# Designing a minibinder against a DUF600 protein

The binder covered an exposed strand edge, a neighbouring helix face and the flanking loops of its target, a DUF600 domain-containing protein from Acetobacteraceae. All structures and effects described here were predicted by a model, and none was checked experimentally.

Target sequence: MNNAAPPGSKAILNAIAELVLIAVPEEEEETCRAIEMHMAFTGNVELGDTNVYFGFDYETQEGEKVNFSPFEDESTEGHIRYLHDLQHELLELRAAFWRENPARDQPVWTGLTLRVEMAEGSFSVDFDY

Starting 70-residue binder: MSEEEKMKEIISQLPEKVKKQVLEVLSKLSEDADVKMAVSEYGGSNYVNIMIKQEIGGKERNEYVIIEIR

Structure prediction before any mutation:
Amino acid sequence: MNNAAPPGSKAILNAIAELVLIAVPEEEEETCRAIEMHMAFTGNVELGDTNVYFGFDYETQEGEKVNFSPFEDESTEGHIRYLHDLQHELLELRAAFWRENPARDQPVWTGLTLRVEMAEGSFSVDFDY
Amino acid sequence: MSEEEKMKEIISQLPEKVKKQVLEVLSKLSEDADVKMAVSEYGGSNYVNIMIKQEIGGKERNEYVIIEIR
């Protein structure tokens, strides 16, 4: 499916994909097939809540998904900063979709899964409504 | 101070709406979940961060919840 998205959202999606790519543990970077980031806004989006949930997996060449914790080994501050950087880009993406639905008459996604394919250096996004 | 004591202190200082959101997250966790909580500032706003580690099916699972304090 063509993944046409609001103007300006492609640059944001590329930034998110790069954040997801660099999150994988260094020792798994050469061997994993894919990296997935799962997120959902958990607050009241219409009131401007920014509450968010994150989860991360990498996928082995055999297709097994393994949960991991991005940057936790470096420092708690670094780990939290990374999650905020990711949250910021996701909020910018949300804003881009809201600008393309000014009447607010269509559902706007509240979550997504972003998957990076390591061999192709490409990514795909599945939106949750 | 233990992680549990730090968490209780953070929760006690939260606005009522935020406290309810945090308690709802915690209420869904298994009793043996390992939970860490920290307050952060980003972009001029404050947040409570909930870092959850628990074992599901013999495998460690890490989940993160960020809630804005306002």

The binder's third strand paired with the target's edge, with binder Tyr64 and Ile66 making backbone hydrogen bonds to target Phe54 and Val52. Its first two strands lay against the helix carrying target Ile80 and His84. In each round, a script made swaps in the parent sequence, meaning the best design up to that point.

## Round 1: Y42H and I66L

Binder Tyr42 had rested against target Arg81, His84 and His88 and hydrogen-bonded to Asp85, while binder Ile66 touched target Val52, Phe54, Leu83 and His84. The predicted effect was negative, so the parent sequence stayed.

Binder His42 reached only target His84, and binder Leu66 exchanged target Phe54 for Gln87. Reduced helix coverage was a plausible cause, though the swaps were not separated.

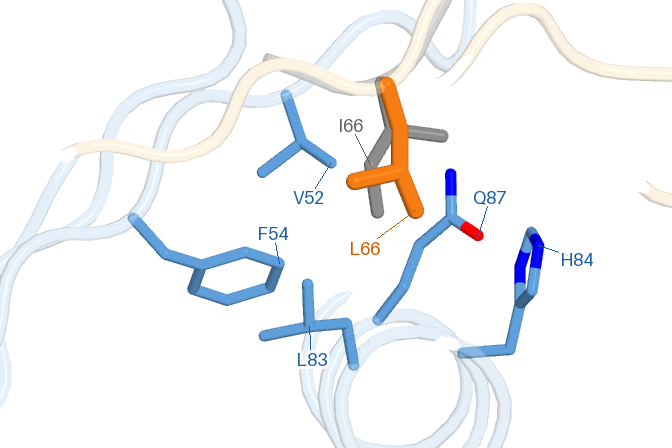
I66L beside target Val52, Phe54, Leu83, His84 and Gln87, with the old side chain gray, the new one orange and target residues blue. Only one of the repeated predictions is pictured each time, with dashes for its possible hydrogen bonds; only those that persist from model to model count as bonds in the text.

## Round 2: N62H

Binder Asn62 had hydrogen-bonded to target Asn67 and touched Ser69. Histidine had a positive predicted effect and entered the parent sequence.

It kept the backbone bond to target Asn67 and the Ser69 contact while adding Phe68. The ring's broader packing may have outweighed losses elsewhere, including salt bridges to target Glu72 and Asp57.

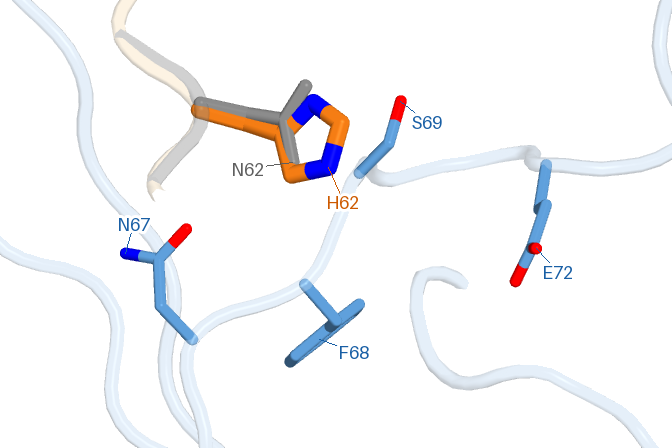
N62H with target Asn67, Phe68, Ser69 and Glu72.

## Round 3: A38V and R61I

Binder Ala38 had only grazed target Ile80, and binder Arg61 lay against target Asn67. Together the swaps were positive in the prediction, and both were carried forward.

Binder Val38 now met target Ile80 properly, binder Ile61 retained target Asn67, and binder Lys36 gained a hydrogen bond to target Thr76. Better hydrophobic filling could explain the gain, but neither swap was tried alone.

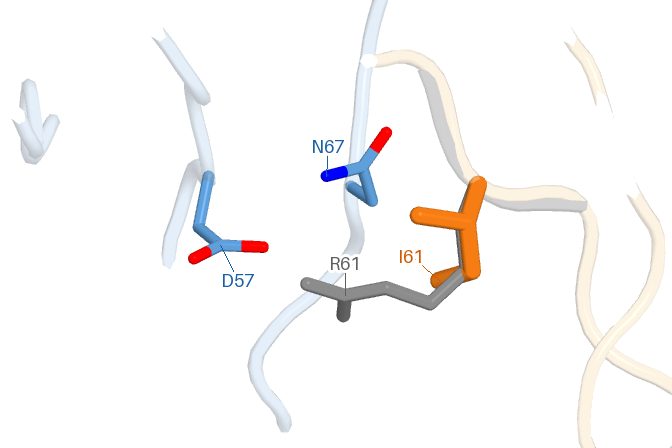
R61I with target Asp57 and Asn67.

## Round 4: K17R, S45K and I50M

Binder Lys17, Ser45 and Ile50 had all lacked lasting contact with the target. The predicted effect was positive, and all three swaps joined the parent sequence.

Of the new residues, only Arg17, on the binder's second helix, engaged the target, forming a salt bridge with its Asp49. Binder Gln21 also gained a hydrogen bond to that aspartate, suggesting a better anchored target loop.

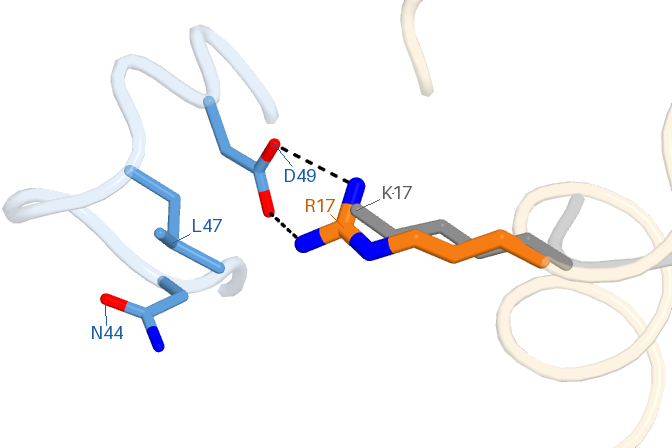
K17R with target Asn44, Leu47 and Asp49.

## Round 5: R17K

This swap returned binder Arg17, the partner of target Asp49, to lysine. Its predicted effect was negative, and arginine stayed.

The salt bridge vanished, along with hydrogen bonds from binder Gln21 to target Asp49 and from binder Arg70 to target Leu47. This isolated a contribution from Arg17. Charge alone seemed insufficient, probably because lysine lacks arginine's reach and forked hydrogen-bonding group.

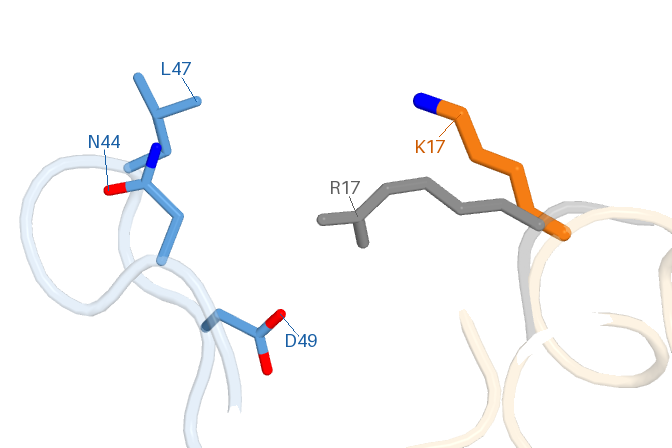
R17K with target Asn44, Leu47 and Asp49.

## Round 6: K59R

Binder Lys59, on the third strand, had formed a salt bridge with target Glu64. The prediction came out essentially neutral, leaving the parent sequence unchanged. Arginine made the same bridge, so either basic residue apparently served here.

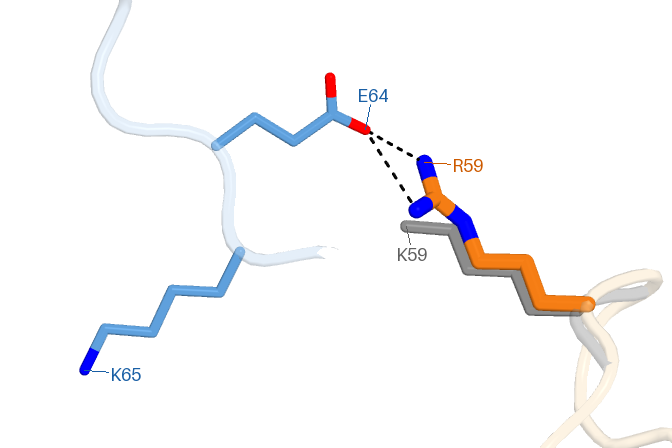
K59R with target Glu64 and Lys65.

## Round 7: H62Q and Y64L

Binder His62 had leaned on target Phe68 and Ser69. Binder Tyr64 touched target Phe54, Phe56, Pro70 and Leu83 and hydrogen-bonded to Ser69. The pair had a negative predicted effect and was dropped.

Backbone bonds survived, and binder Gln62 hydrogen-bonded to target Ser69. Binder Leu64 gained target His79 but lost Pro70 and Ser69. Aromatic rings may have fitted this patch better, though either swap could have been responsible.

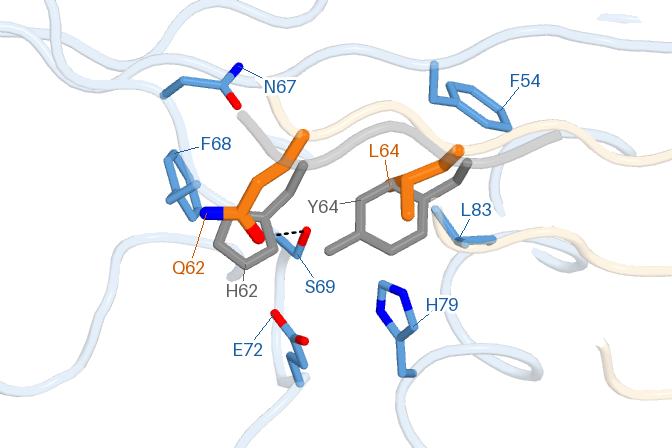
Y64L and H62Q with target Phe54, Asn67, Phe68, Ser69, His79 and Leu83.

## Round 8: R17K and I67N

Binder Arg17 had paired with target Asp49, and binder Ile67 rested on target Asn51. The predicted effect was strongly negative.

Binder Asn67 hydrogen-bonded to target Asn51, but binder Lys17 lost the salt bridge, and the binder shifted, giving up contacts with target Thr76, Ile80 and His84. Since R17K alone had cost less, I67N probably added damage, perhaps because asparagine favors strands less than isoleucine does.

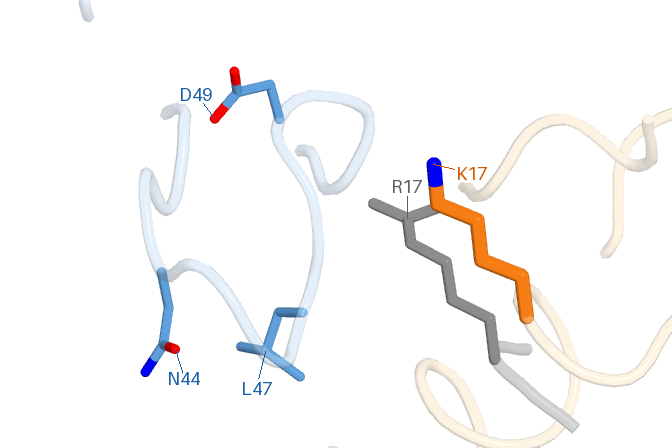
R17K near target Asn44, Leu47 and Asp49.

## Round 9: Q21E, V65I and I66F

Binder Gln21 had hydrogen-bonded to target Asp49 and Asn51, and binder Val65 skimmed target Val52 and Tyr53. Binder Ile66 sat among target Val52, Leu83, His84 and Gln87. A large negative effect was predicted.

Binder Glu21 kept only target Asn51, and binder Ile65 settled against target Tyr53. Binder Phe66 reached target Ile80, which binder Val38 lost. Both repulsion from target Asp49 and crowding by the ring were plausible causes.

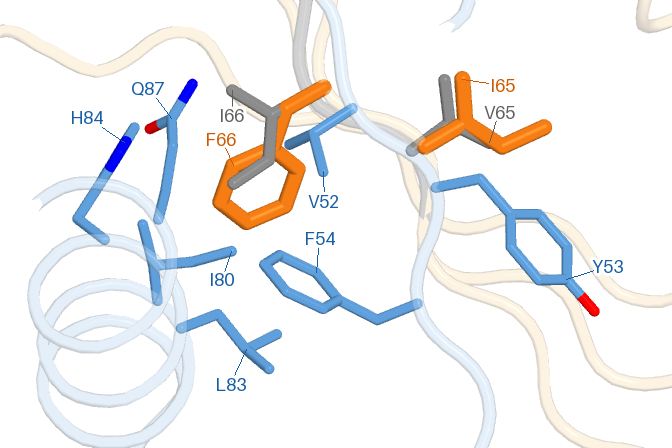
I66F and V65I with target Val52, Tyr53, Ile80, Leu83 and His84.

## Round 10: R70E

The binder's terminal Arg70 had hydrogen-bonded to the backbone of target Leu47 and Gly48 and formed a salt bridge with Asp49. Reversing its charge was strongly negative in the prediction.

Glutamate found no stable partner, and binder Arg17 and Gln21 also let go of target Asp49. An acid facing an acid probably disrupted the whole local network.

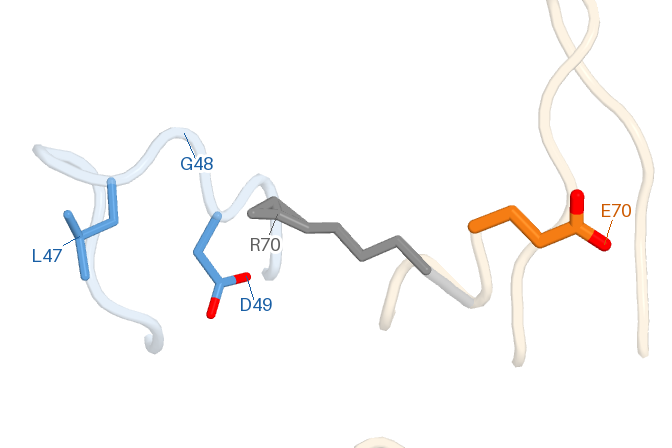
R70E with target Leu47, Gly48 and Asp49.

## Round 11: R17M, Y42T and H62S

Binder Arg17 had held target Asp49, binder Tyr42 spanned the target helix, and binder His62 touched target Phe68 and Ser69. The combined predicted effect was sharply negative.

Binder Met17 disengaged, Thr42 reached only target His84, and binder Ser62 kept just its backbone bond to target Asn67. With several regions depleted together, no single swap could be blamed.

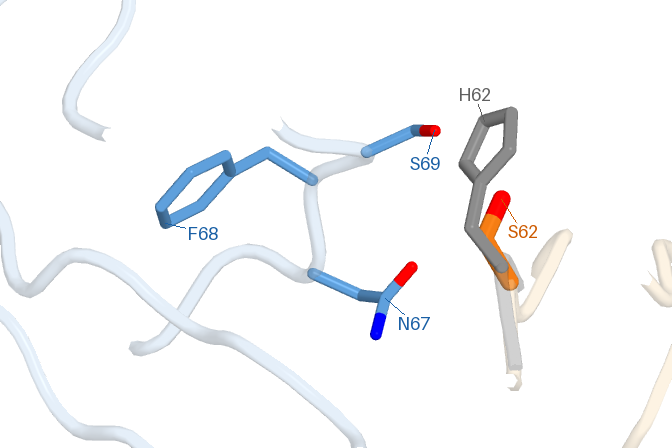
H62S with target Asn67, Phe68 and Ser69.

## Round 12: Q13K, K28E and D34E

Binder Gln13 and Lys28 sat on the helices and Asp34 on the first strand, none in sustained contact with the target. The predicted effect was about neutral, and the swaps were not kept. The replacements made no lasting contacts either, which probably explained the tolerance.

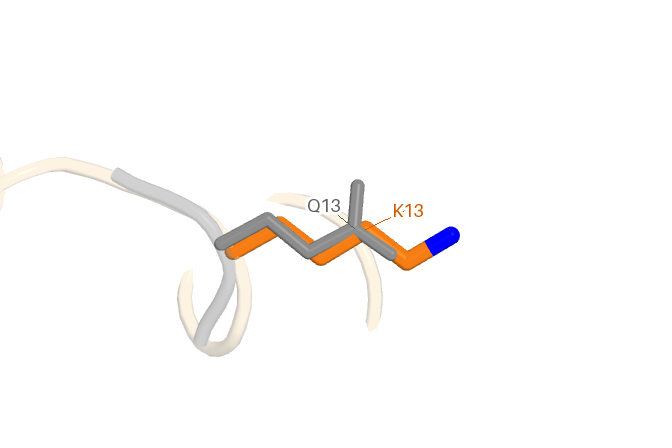
Q13K, with no target residue near enough to draw.

## Round 13: N49D and R70S

Binder Asn49 had touched target Ile80 and hydrogen-bonded to His84, while binder Arg70 gripped the loop around target Asp49. The model gave a strongly negative effect.

The binder's new Asp49 retained both partners, but its Ser70 left the loop and its Gln21 lost the bond to target Asp49. Losing arginine probably mattered, although the added acid may have carried a cost that the contacts did not show.

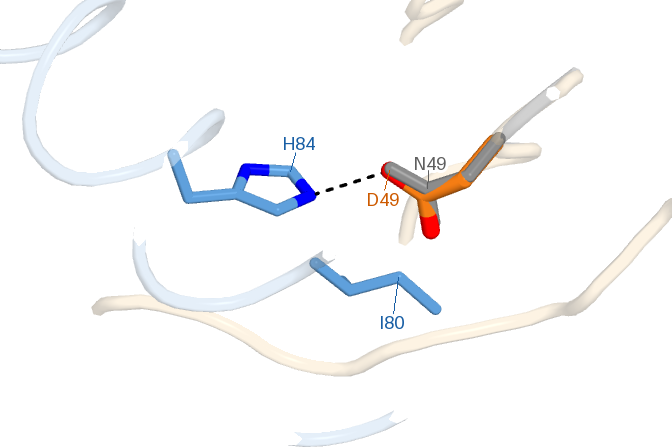
N49D with target Ile80 and His84.

## Round 14: R17W, V65E and R70S

Binder Arg17 and Arg70 had both paired with target Asp49, and binder Val65 lightly brushed target Val52 and Tyr53. The predicted effect was heavily negative.

The model could not place this binder reliably, so its contacts could not be interpreted. Removing both arginines while adding an acid was a possible explanation.

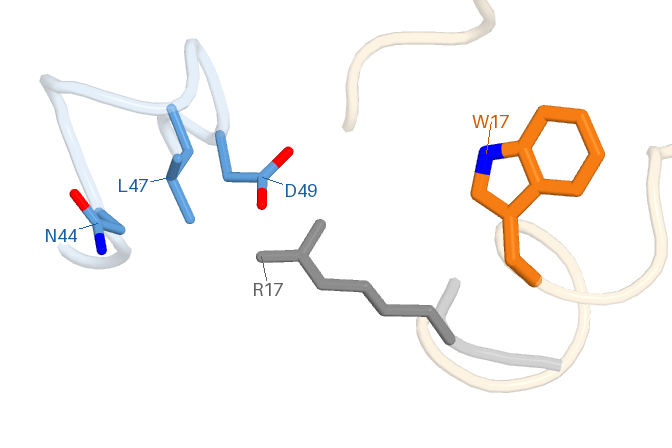
R17W with target Asn44, Leu47 and Asp49.

## Round 15: R70A

Alanine replaced binder Arg70, which had linked target Leu47, Gly48 and Asp49. The effect was predicted to be negative.

Binder Ala70 held none of them, and the links from binder Gln21 to target Asp49 and binder Lys59 to target Glu64 disappeared. The penalty was smaller than with glutamate, consistent with losing an attraction without adding repulsion.

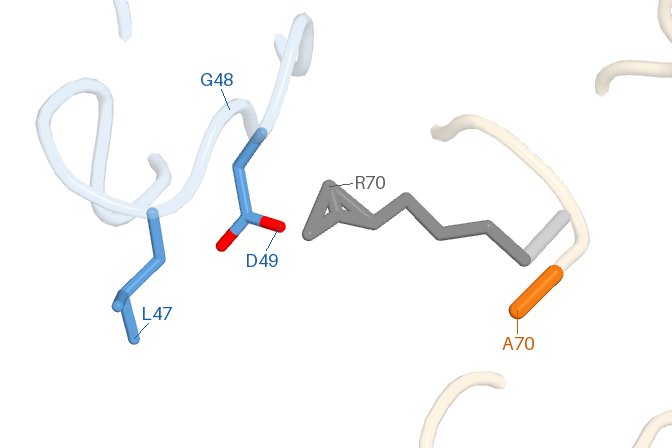
R70A with target Leu47, Gly48 and Asp49.

## Round 16: Y42L, M51H and E68K

Binder Tyr42 had contacted target Arg81, His84, Asp85 and His88, and binder Met51 touched target His79. Binder Glu68 hydrogen-bonded to target Thr50 and Asn51. This set produced a large negative predicted effect.

The binder moved, losing contacts with target Thr76 and Ile80. Its Leu42 retained only target His88, its His51 scarcely reached the target, and its Lys68 made a backbone bond to target Thr50. A poorer fit along the helix seemed likely, with each swap's share unresolved.

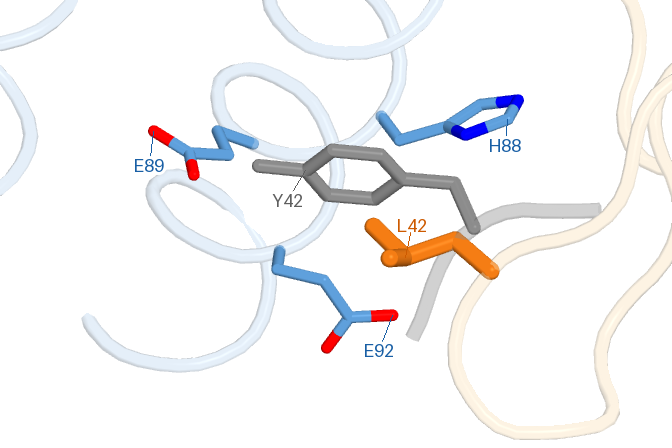
Y42L with target His88, Glu89 and Glu92, the old binder overlaid on the new pose.

## Round 17: R70I

Binder Arg70, bonded to the target loop from Leu47 to Asp49, became isoleucine. The prediction was negative.

Isoleucine did not engage the loop, and binder Gln21 again lost target Asp49. Hydrophobic bulk apparently could not replace arginine's charge and hydrogen-bond donors.

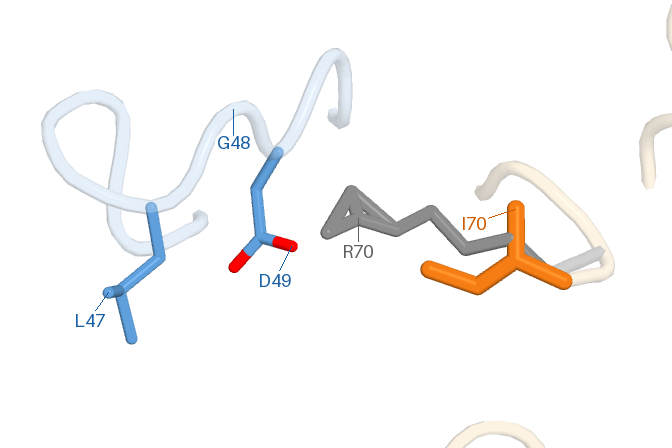
R70I with target Leu47, Gly48 and Asp49.

## Round 18: I61Q

Binder Ile61 had lain against target Asn67. Glutamine's predicted effect was roughly neutral, so isoleucine stayed. The contact persisted, as it had with arginine, suggesting that this position accepted varied chemistry.

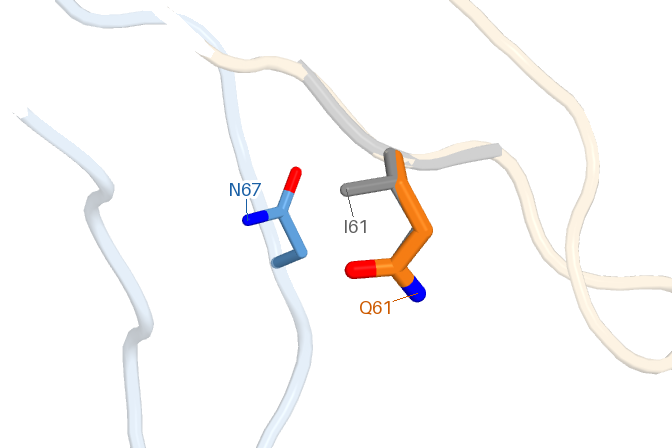
I61Q with target Asn67.

## The final design and what the target wants

The best design was the parent sequence from round 4, carrying K17R, A38V, S45K, I50M, R61I and N62H. Relative to the start, their combined predicted effect was strongly positive.

Final sequence: MSEEEKMKEIISQLPERVKKQVLEVLSKLSEDADVKMVVSEYGGKNYVNMMIKQEIGGKEIHEYVIIEIR

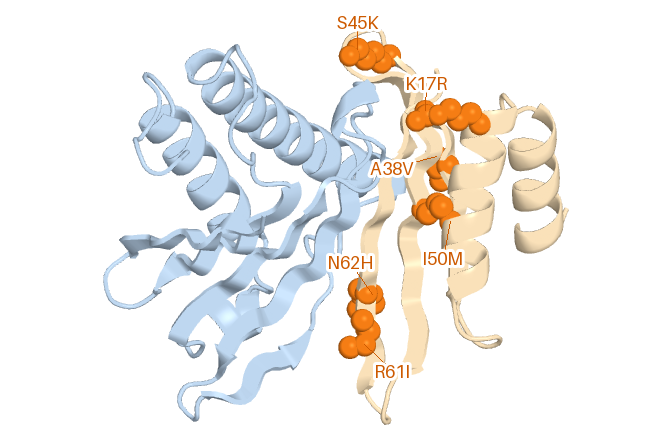
The final complex, with the target pale blue, the binder pale orange and side chains that differ from the start as orange spheres.

The predictions most clearly favored surrounding target Asp49 with binder Arg17, Arg70 and a neutral Gln21. Single swaps supported both arginines, while the case for glutamine rested on its contacts and a combined swap.

Along the paired strand, the model favored histidine over asparagine at binder position 62, facing target Phe68. Combined swaps also pointed to aromatic Tyr64 and branched, hydrophobic Ile66 and Ile67 in the binder. Against the target helix, the favored designs placed a compact binder Val38 on target Ile80 and a long, hydrogen-bonding binder Tyr42 beside target His84 and Asp85, again without isolated tests.

Binder position 59 accepted either lysine or arginine, and positions 13, 28, 34 and 61 tolerated the changes tried. The predictions argued against replacing either anchoring arginine or putting acids near target Asp49 and, less certainly, against shrinking binder Tyr42, crowding position 66 or placing asparagine at 67.